# Side-chain replacements in a minibinder against a Bartonella SMI1/KNR4 family protein

The chemical problem at this site was one of mixed character. Aromatic and aliphatic side chains lay among backbone polar groups and acidic loops, so a binder had to cover greasy surface without leaving buried polar atoms unpartnered. The target was an SMI1/KNR4 family protein from an unclassified Bartonella, possibly a single domain of it, and the binder was a helical miniprotein of 69 residues. All structures and outcomes here were predicted by a model, and none was measured.

Target sequence: MKIEKFYGVRLKQCGVPVDDSDIFNEINCTFNGSDLFYEFYKTYNGGYANKQTIYVDFPITLRYFFYVKKPFDKLHFTIQTKTNFFKSDAIGQQFLVNAIIISQDSGGNPIYIDSNTGQVFYTPTDVGEDIEDFEKYFLAKNFGKFLKKLDYQSNFAIKEGLPNIDYYKKYENWWDELP

Starting binder: MYRVREEDLVPITKEMRKEFKKHGLDPKDVILAFQPPLLRAPYLKKKYSDEQYKLFEKITDNIFKKYAI

Backbone model:
């Protein structure tokens, strides 16, 4: 029986099963709150979350959690691939040196864990002309709190008093249909 | 709504920041262009005048359409 300790967050389109050694090879660290991160990836190796939206002051919608070891297919990426990508230039080496890139939004803007603190951040990483465009937004104290803050778009619409709640269920319906 | 190539995401973001700044919108709000339109609307309507909100959506739509595949 699977233990639901991820605050109701579940993933579909998961990659191959992985163990602690696979995860350590992917991220090469532990951090504050990493036990739950390792348990999460042993349960769901990447994929699309049922609860894909976090509000901190504005909405951020995740596409999918990046994979450990092997991507789902050639159109998807691993944590290591994306982490290496964002660290490939001077901006990434300066501002993302301790980052573990675990997801992105539809704009390719990363969601990451700071390996020194275990805190979760979001940054728009258009590399503009200069690094002044680099910003980061605090999402959560640790990975567990990050999972706890993820919710359905429909729940945020209810909280905001928005009409036509069923419209905000389009992602949920799509997710339910995934194998 | 629009599908764009991953390699175009940085060019899109840069172009949007430039257009937002040019029209008196906050360039930091480019991150909202990548969020669902109905989900971003309450935040934008609280921050911006009705004219500015319509301009945000027009600029965003025009740029995504330019890169659409």
């Amino acid at each position: 029986m699977k233990i639901e300790k991820f605050y109701g967050v579940r993933l579909k389109q998961c990659g191959v099963p992985v163990d602690d050694s696979d995860i350590f090879n992917e991220i090469n660290c532990t951090f504050n709150g990493s036990d739950l991160f390792y348990e999460f990836y042993k349960t769901y190796n990447g994929g699309y979350a049922n609860k894909q939206t976090i509000y901190v002051d504005f909405p951020i919608t995740l596409r999918y959690f990046f994979y450990v070891k092997k991507p789902f297919d050639k159109l998807h990426f691993t944590i290591q691939t994306k982490t290496n990508f964002f660290k490939s230039d001077a901006i990434g080496q300066q501002f993302l040196v301790n980052a573990i890139i675990i997801s992105q939004d539809s704009g390719g803007n990363p969601i990451y864990i700071d390996s020194n603190t275990g805190q979760v951040f979001y940054t728009p990483t258009d590399v503009g002309e200069d690094i002044e465009d680099f910003e980061k937004y605090f999402l959560a104290k640790n990975f567990g709190k990050f999972l706890k803050k993820l919710d359905y778009q429909s729940n945020f619409a209810i909280k905001e008093g928005l009409p036509n709640i069923d419209y905000y269920k389009k992602y949920e319906n799509w997710w339910d249909e995934l194998p | 709504m629009y599908r764009v190539r991953e390699e175009d995401l940085v060019p899109i973001t840069k172009e949007m920041r430039k257009e937002f700044k040019k029209h008196g919108l906050d360039p930091k709000d480019v991150i909202l262009a990548f969020q669902p339109p109905l989900l971003r609307a309450p935040y934008l309507k609280k921050k911006y005048s009705d004219e500015q909100y319509k301009l945000f959506e027009k600029i965003t739509d025009n740029i995504f359409k330019k890169y659409a595949i």

Each mutant was made from the best design so far and compared with it. Replacements always refer to the binder.

## R17H

Arg17, in the binder's first helix, formed a salt bridge with target Asp126. Binding was evaluated for R17H, which was predicted to hurt it. The model could not place the mutant reliably. Histidine is shorter and mostly neutral, so it probably could not maintain the charge pair.

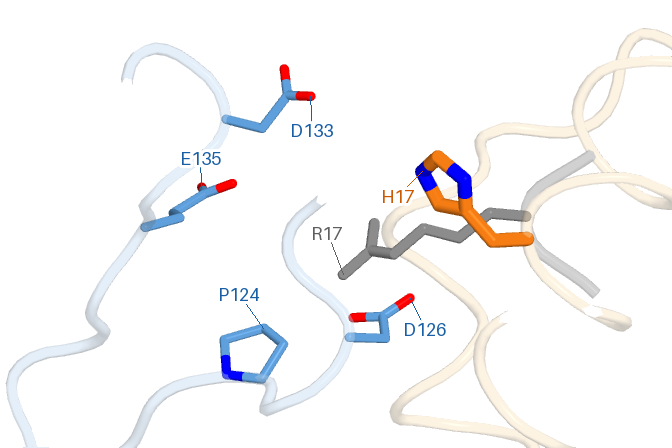
R17H near target Asp126 and Glu135, with the old side chain in gray, the new one in orange and target residues in blue. The close-ups each come from a single predicted structure, whose polar contacts are dashed; some don't hold up in repeat predictions, and the text doesn't count them.

## V10M and L39E

Binder Val10 rested against target Asp126, while Leu39, in the third helix, nestled among target Pro59, Gln153, Phe156 and Tyr168. With V10M and L39E, predicted binding went down sharply, and no dependable complex emerged. Burying a carboxylate in that largely nonpolar pocket would be costly, although the methionine may also have contributed.

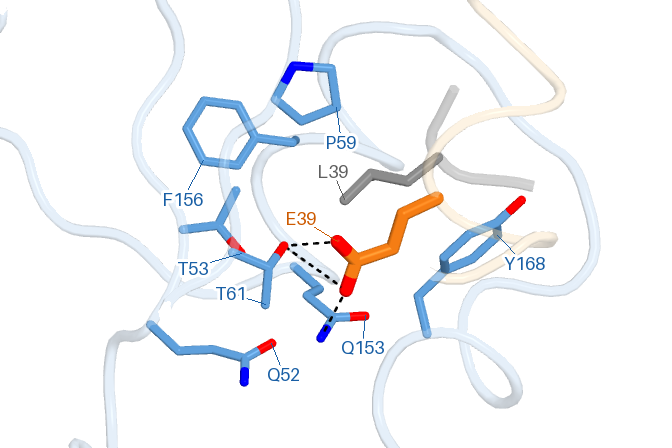
L39E among target Pro59, Gln153, Phe156 and Tyr168.

## K28G and Q35L

Binder Lys28 lay against target Glu135. Gln35, in a binder loop, touched target Pro59 and Ile60 and hydrogen-bonded to Asp105 and to both the backbone and side chain of Thr61. Taken together, K28G and Q35L appeared to strongly disfavor binding in the model, leaving the pose uncertain. Leucine cannot make the amide's hydrogen bonds, and glycine could have loosened the second helix, so either might have been responsible.

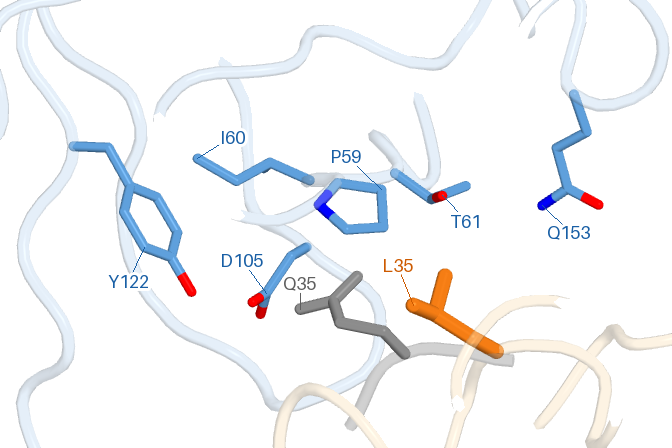
Q35L beside target Pro59, Ile60, Thr61 and Asp105.

## E6T and I31Q

Binder Glu6 paired with target Lys82, and Ile31, in the second helix, filled a patch formed by target Phe58, Tyr122, Pro124 and Tyr137. Relative to the best design so far, E6T and I31Q gave a much poorer predicted binder, with no trustworthy placement. A polar amide seemed ill suited to those rings, but the salt bridge was removed at the same time.

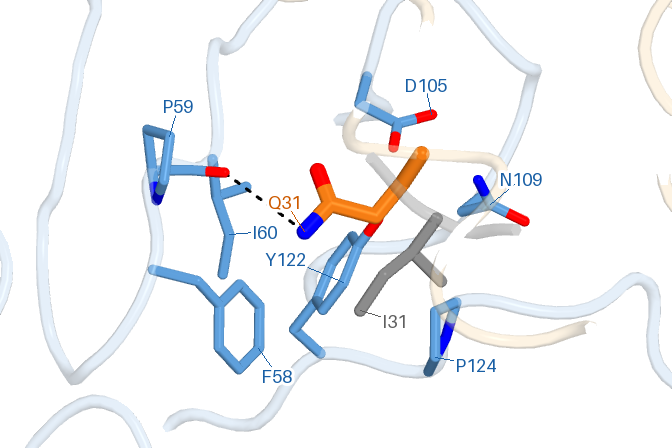
I31Q facing target Phe58, Tyr122 and Pro124.

## L39I

Leu39 again started in the pocket lined by target Pro59, Gln153, Phe156 and Tyr168. Following L39I alone, the binder was expected to bind far less tightly, and its position could not be established. Isoleucine is as large and about as greasy as leucine but branches closer to the backbone, which suggested that shape mattered here.

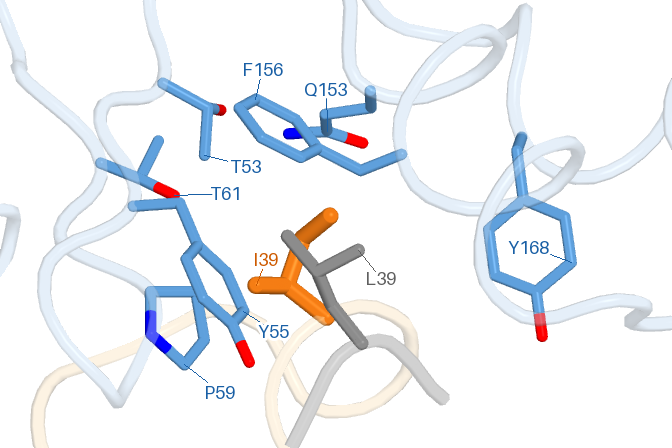
L39I with target Tyr55, Pro59, Phe156 and Tyr168.

## L9A and L39V

Binder Leu9 covered target Gly107, and Leu39 occupied its pocket beside target Phe156. Carrying L9A and L39V, the binder was predicted to be much weaker, and it lacked a convincing pose. Valine branches like isoleucine and is shorter still, so a poor fit was plausible, though the alanine's share was unknown.

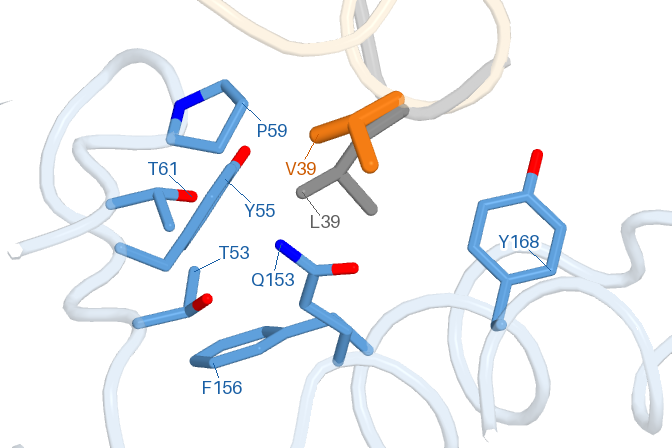
L39V with target Pro59, Gln153, Phe156 and Tyr168.

## L9Y

Leu9, in the first helix, had target Gly107 as its partner. Binding was evaluated for L9Y, which was predicted to help. Tyr9 made no persistent contact with the target in this model, so the contacts did not explain the gain. This mutant became the best design so far.

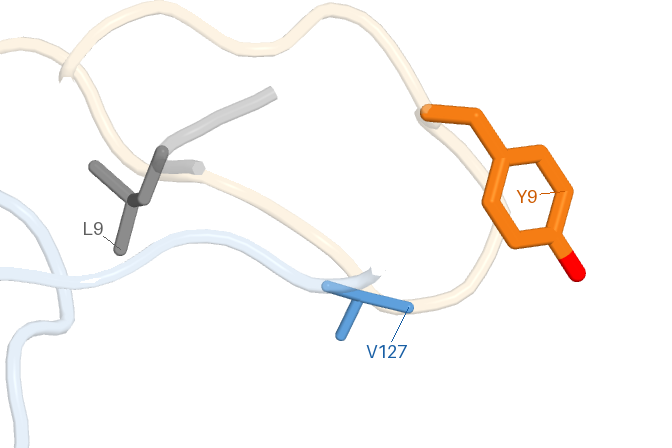
L9Y near target Val127, with the old binder superimposed on the new pose.

## K14Q and Y43W

Binder Lys14 only grazed target Asp126 and Glu129, while Tyr43, in the third helix, leaned on target Phe58, Pro59 and Phe156. With K14Q and Y43W, computed binding dropped steeply, and the model found no reliable arrangement. The larger indole may have crowded its neighbors, or losing a positive charge near the acidic loop may have mattered.

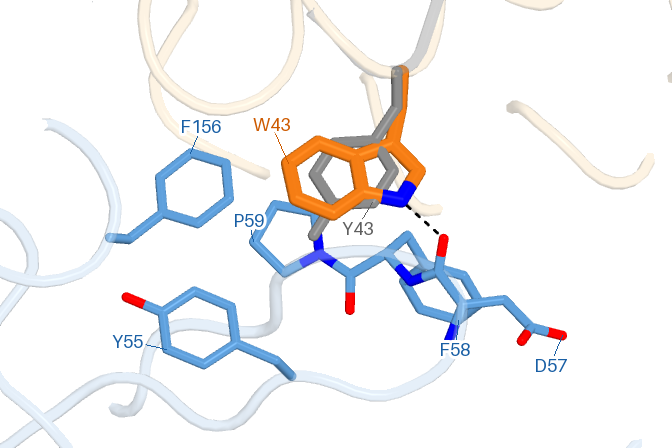
Y43W beside target Phe58, Pro59 and Phe156.

## V10Y

Binder Val10 now just brushed target Asp126. Taken on its own, V10Y appeared to strongly disfavor modelled binding, and the docking became uncertain. So light a contact did not explain so large a loss, but a bulky ring may have lacked room between the first helix and the target loop.

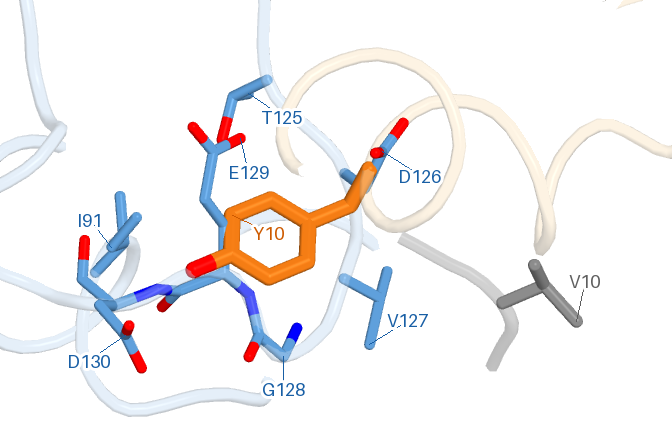
V10Y near target Thr125, Asp126 and Glu129, with the mutant superimposed on the earlier design's pose.

## R3P and L38D

Arg3, near the binder's N-terminus, had no lasting target contact. Leu38, in the third helix, lay against target Tyr167 and Tyr168. Relative to the best design so far, R3P and L38D made a far poorer binder in the prediction, without a credible pose. Aspartate would be a poor partner for those aromatic faces, although proline's restriction of the backbone could not be ruled out.

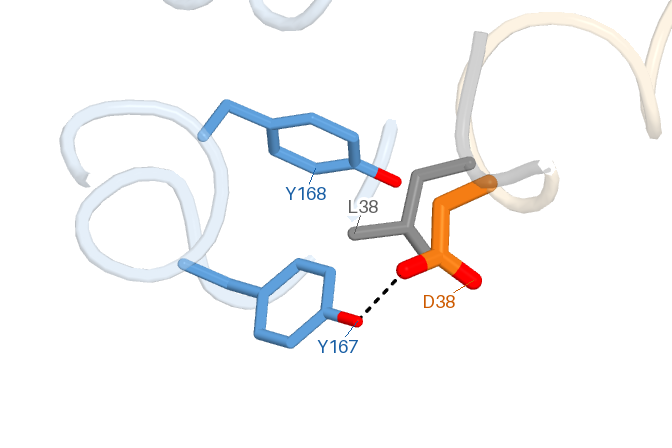
L38D next to target Tyr167 and Tyr168.

## Y2I and K28L

Binder Tyr2 had no consistent partner on the target, and Lys28 only skimmed target Glu135 and Tyr137. Following Y2I and K28L, the binder was expected to hold on much less tightly, and it could not be positioned with confidence. The contacts offered little explanation, though lysine might have supplied a longer-range attraction to the glutamate.

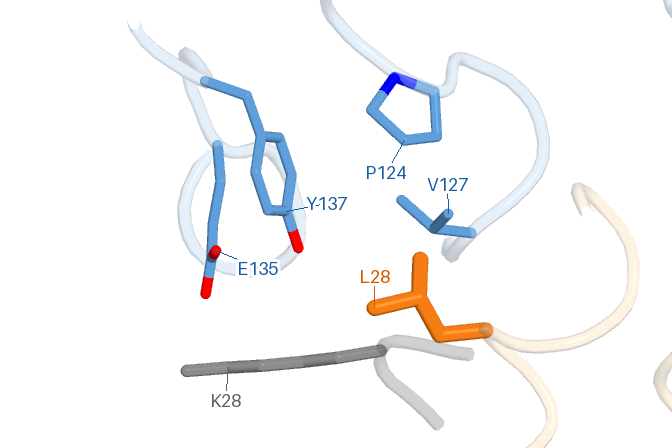
K28L near target Glu135 and Tyr137.

## T13R and K28Y

Thr13, in the binder's first helix, sat against target Thr125 and Asp126, while Lys28 remained at the fringe near target Glu135 and Tyr137. Carrying T13R and K28Y, the binder was computed to be much weaker, and no well-defined complex resulted. Arginine may have been too long for the threonine's space despite the nearby acid, and the charge at position 28 was again removed.

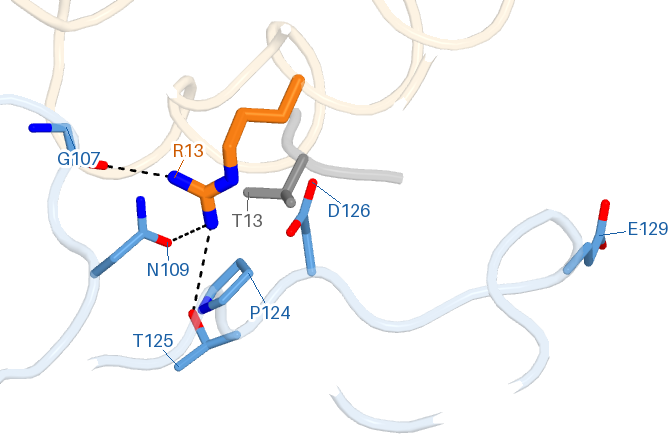
T13R near target Pro124, Thr125 and Asp126.

## R3M and F34A

Binder Arg3 was still free of the target. Phe34, in the second helix, touched target Gly107 and hydrogen-bonded through its backbone to Ser106. Binding was evaluated for R3M with F34A, which was predicted to help greatly, and both were carried forward.

Met3 made no regular contact, and Ala34 lightly touched target Asp105, Ser106, Gly107 and Asn109. Binder Gln35 gained a hydrogen bond to target Tyr122, while binder Leu32 left target Pro59 and binder Lys46 lost its salt bridge to target Glu160. Removing the ring may have let the binder settle better against the loop, but neither replacement was tested alone.

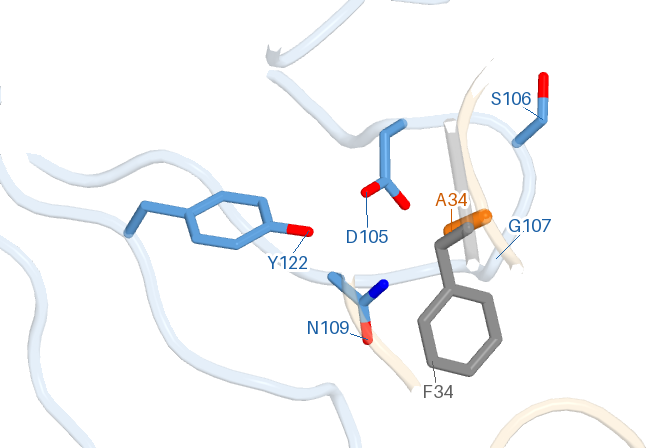
F34A beside target Asp105, Ser106, Gly107 and Asn109.

## Q35F

Binder Gln35 now hydrogen-bonded to target Asp105, Tyr122 and the Thr61 backbone, while touching Pro59 and Ile60. With Q35F, predicted binding fell a long way, and the pose was no longer dependable. Like the earlier leucine, phenylalanine could not serve those polar partners, which suggested that the hydrogen bonds mattered more than added nonpolar surface.

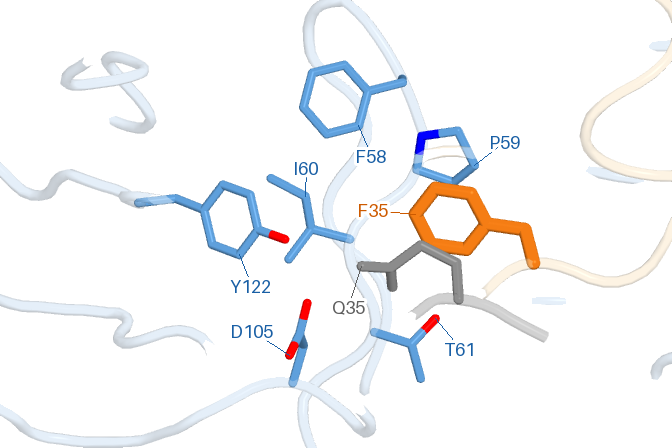
Q35F among target Pro59, Thr61, Asp105 and Tyr122.

## Y9F

By this stage, binder Tyr9 lay over target Gly107 and Gly108. Taken on its own, Y9F appeared to be roughly binding-neutral in the model. Phe9 covered the same glycines, whose lack of side chains can let a flat ring approach the backbone. The hydroxyl therefore seemed dispensable in this design, and Tyr9 was retained.

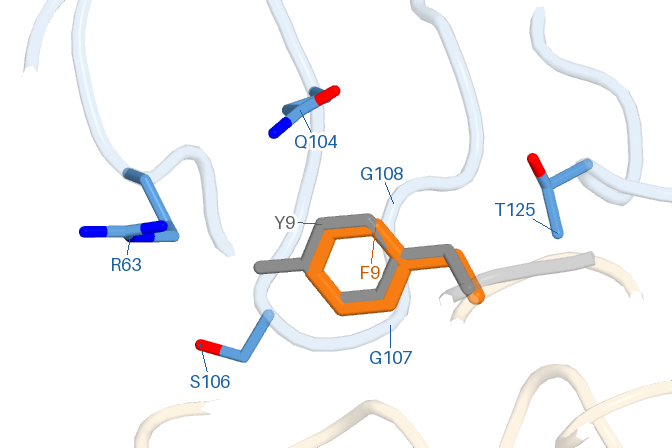
Y9F near target Gln104, Gly107 and Gly108.

## E6I and I31L

Binder Glu6 touched target Phe77 and formed its salt bridge with Lys82, while Ile31 sat among target Phe58, Tyr122, Pro124 and Tyr137. Relative to the best design so far, E6I and I31L made a better predicted binder, and both were kept.

Ile6 contacted target Phe77, Thr81, Lys82 and Phe85, and Leu31 held the old patch while also reaching target Asn109. The binder's N-terminus engaged too: Met1 touched target Arg63, the Tyr2 backbone hydrogen-bonded to it, and Met3 met target Leu75. Broader nonpolar contact probably outweighed the lost salt bridge, though the credit could not be divided between the replacements.

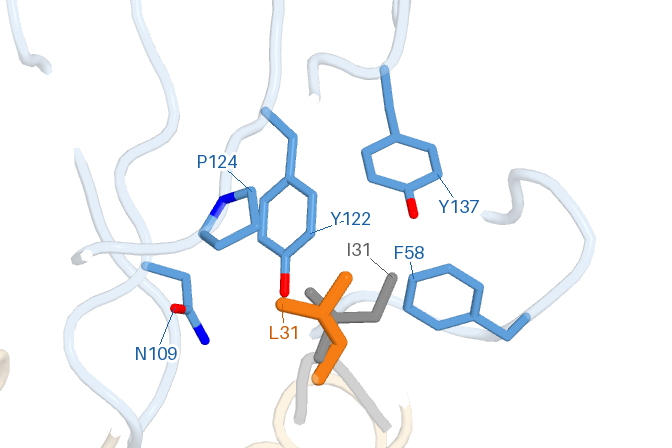
I31L among target Phe58, Asn109, Tyr122, Pro124 and Tyr137.

## I6V and K28L

Binder Ile6 rested on target Phe77, Thr81, Lys82 and Phe85, and Lys28 made only glancing contact with target Glu135. Following I6V and K28L, the binder was expected to bind far less tightly.

Val6 no longer reached target Thr81, and Leu28 still just grazed Glu135. Binder Val10 gained target Phe85, but Glu7, Tyr9 and Thr13 lost their respective contacts with target Phe85, Phe77 and Thr125. The smaller valine may have shifted the first helix. However, every mutant lacking Lys28 had fared badly, always alongside another replacement, so the cause remained open.

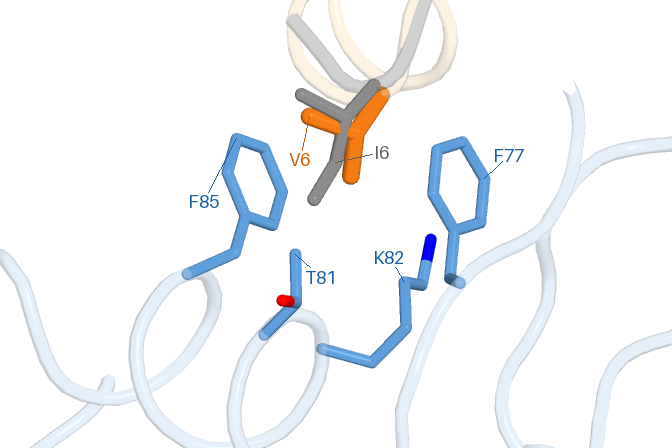
I6V beside target Phe77, Thr81, Lys82 and Phe85.

## The resulting design

The best design overall carried R3M, E6I, L9Y, I31L and F34A. It was predicted to bind far better than the starting binder, with a confidently modelled interface.

Final binder: MYMVRIEDYVPITKEMRKEFKKHGLDPKDVLLAAQPPLLRAPYLKKKYSDEQYKLFEKITDNIFKKYAI

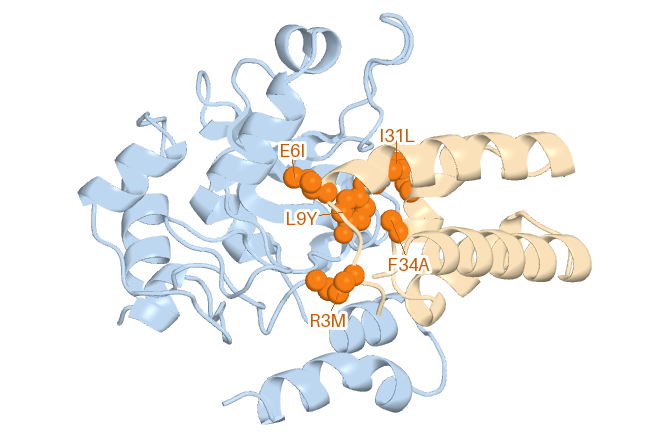
The final complex, with the target in pale blue, the binder in pale orange and side chains that differ from the start as orange spheres.

## What the predictions favored at this site

The predictions favored a polar anchor flanked by closely fitted nonpolar side chains. At binder position 35, glutamine supplied hydrogen bonds to target Thr61, Asp105 and Tyr122. At position 39, leucine suited the pocket beside target Phe156 and Tyr168, where even isoleucine fared poorly. Leu31 and Tyr43 covered the region around target Phe58, and Leu38 met target Tyr167 and Tyr168, although these preferences came from paired replacements.

Along the first helix, the model favored an aromatic ring at position 9 over target Gly107 and Gly108, compact residues at 10 and 13, and Arg17 opposite target Asp126. Isoleucine at 6, facing target Phe77 and Phe85, and alanine at 34, beside target Asp105, each belonged to a favorable pair. Keeping Lys14 and Lys28 near the target's acidic residues was the cautious choice.

The predictions argued against nonpolar replacements at 35, branching near the backbone at 39, and a large ring at 10. More tentatively, they disfavored polar or acidic groups at 31, 38 and 39, and extra bulk at 13 and 43.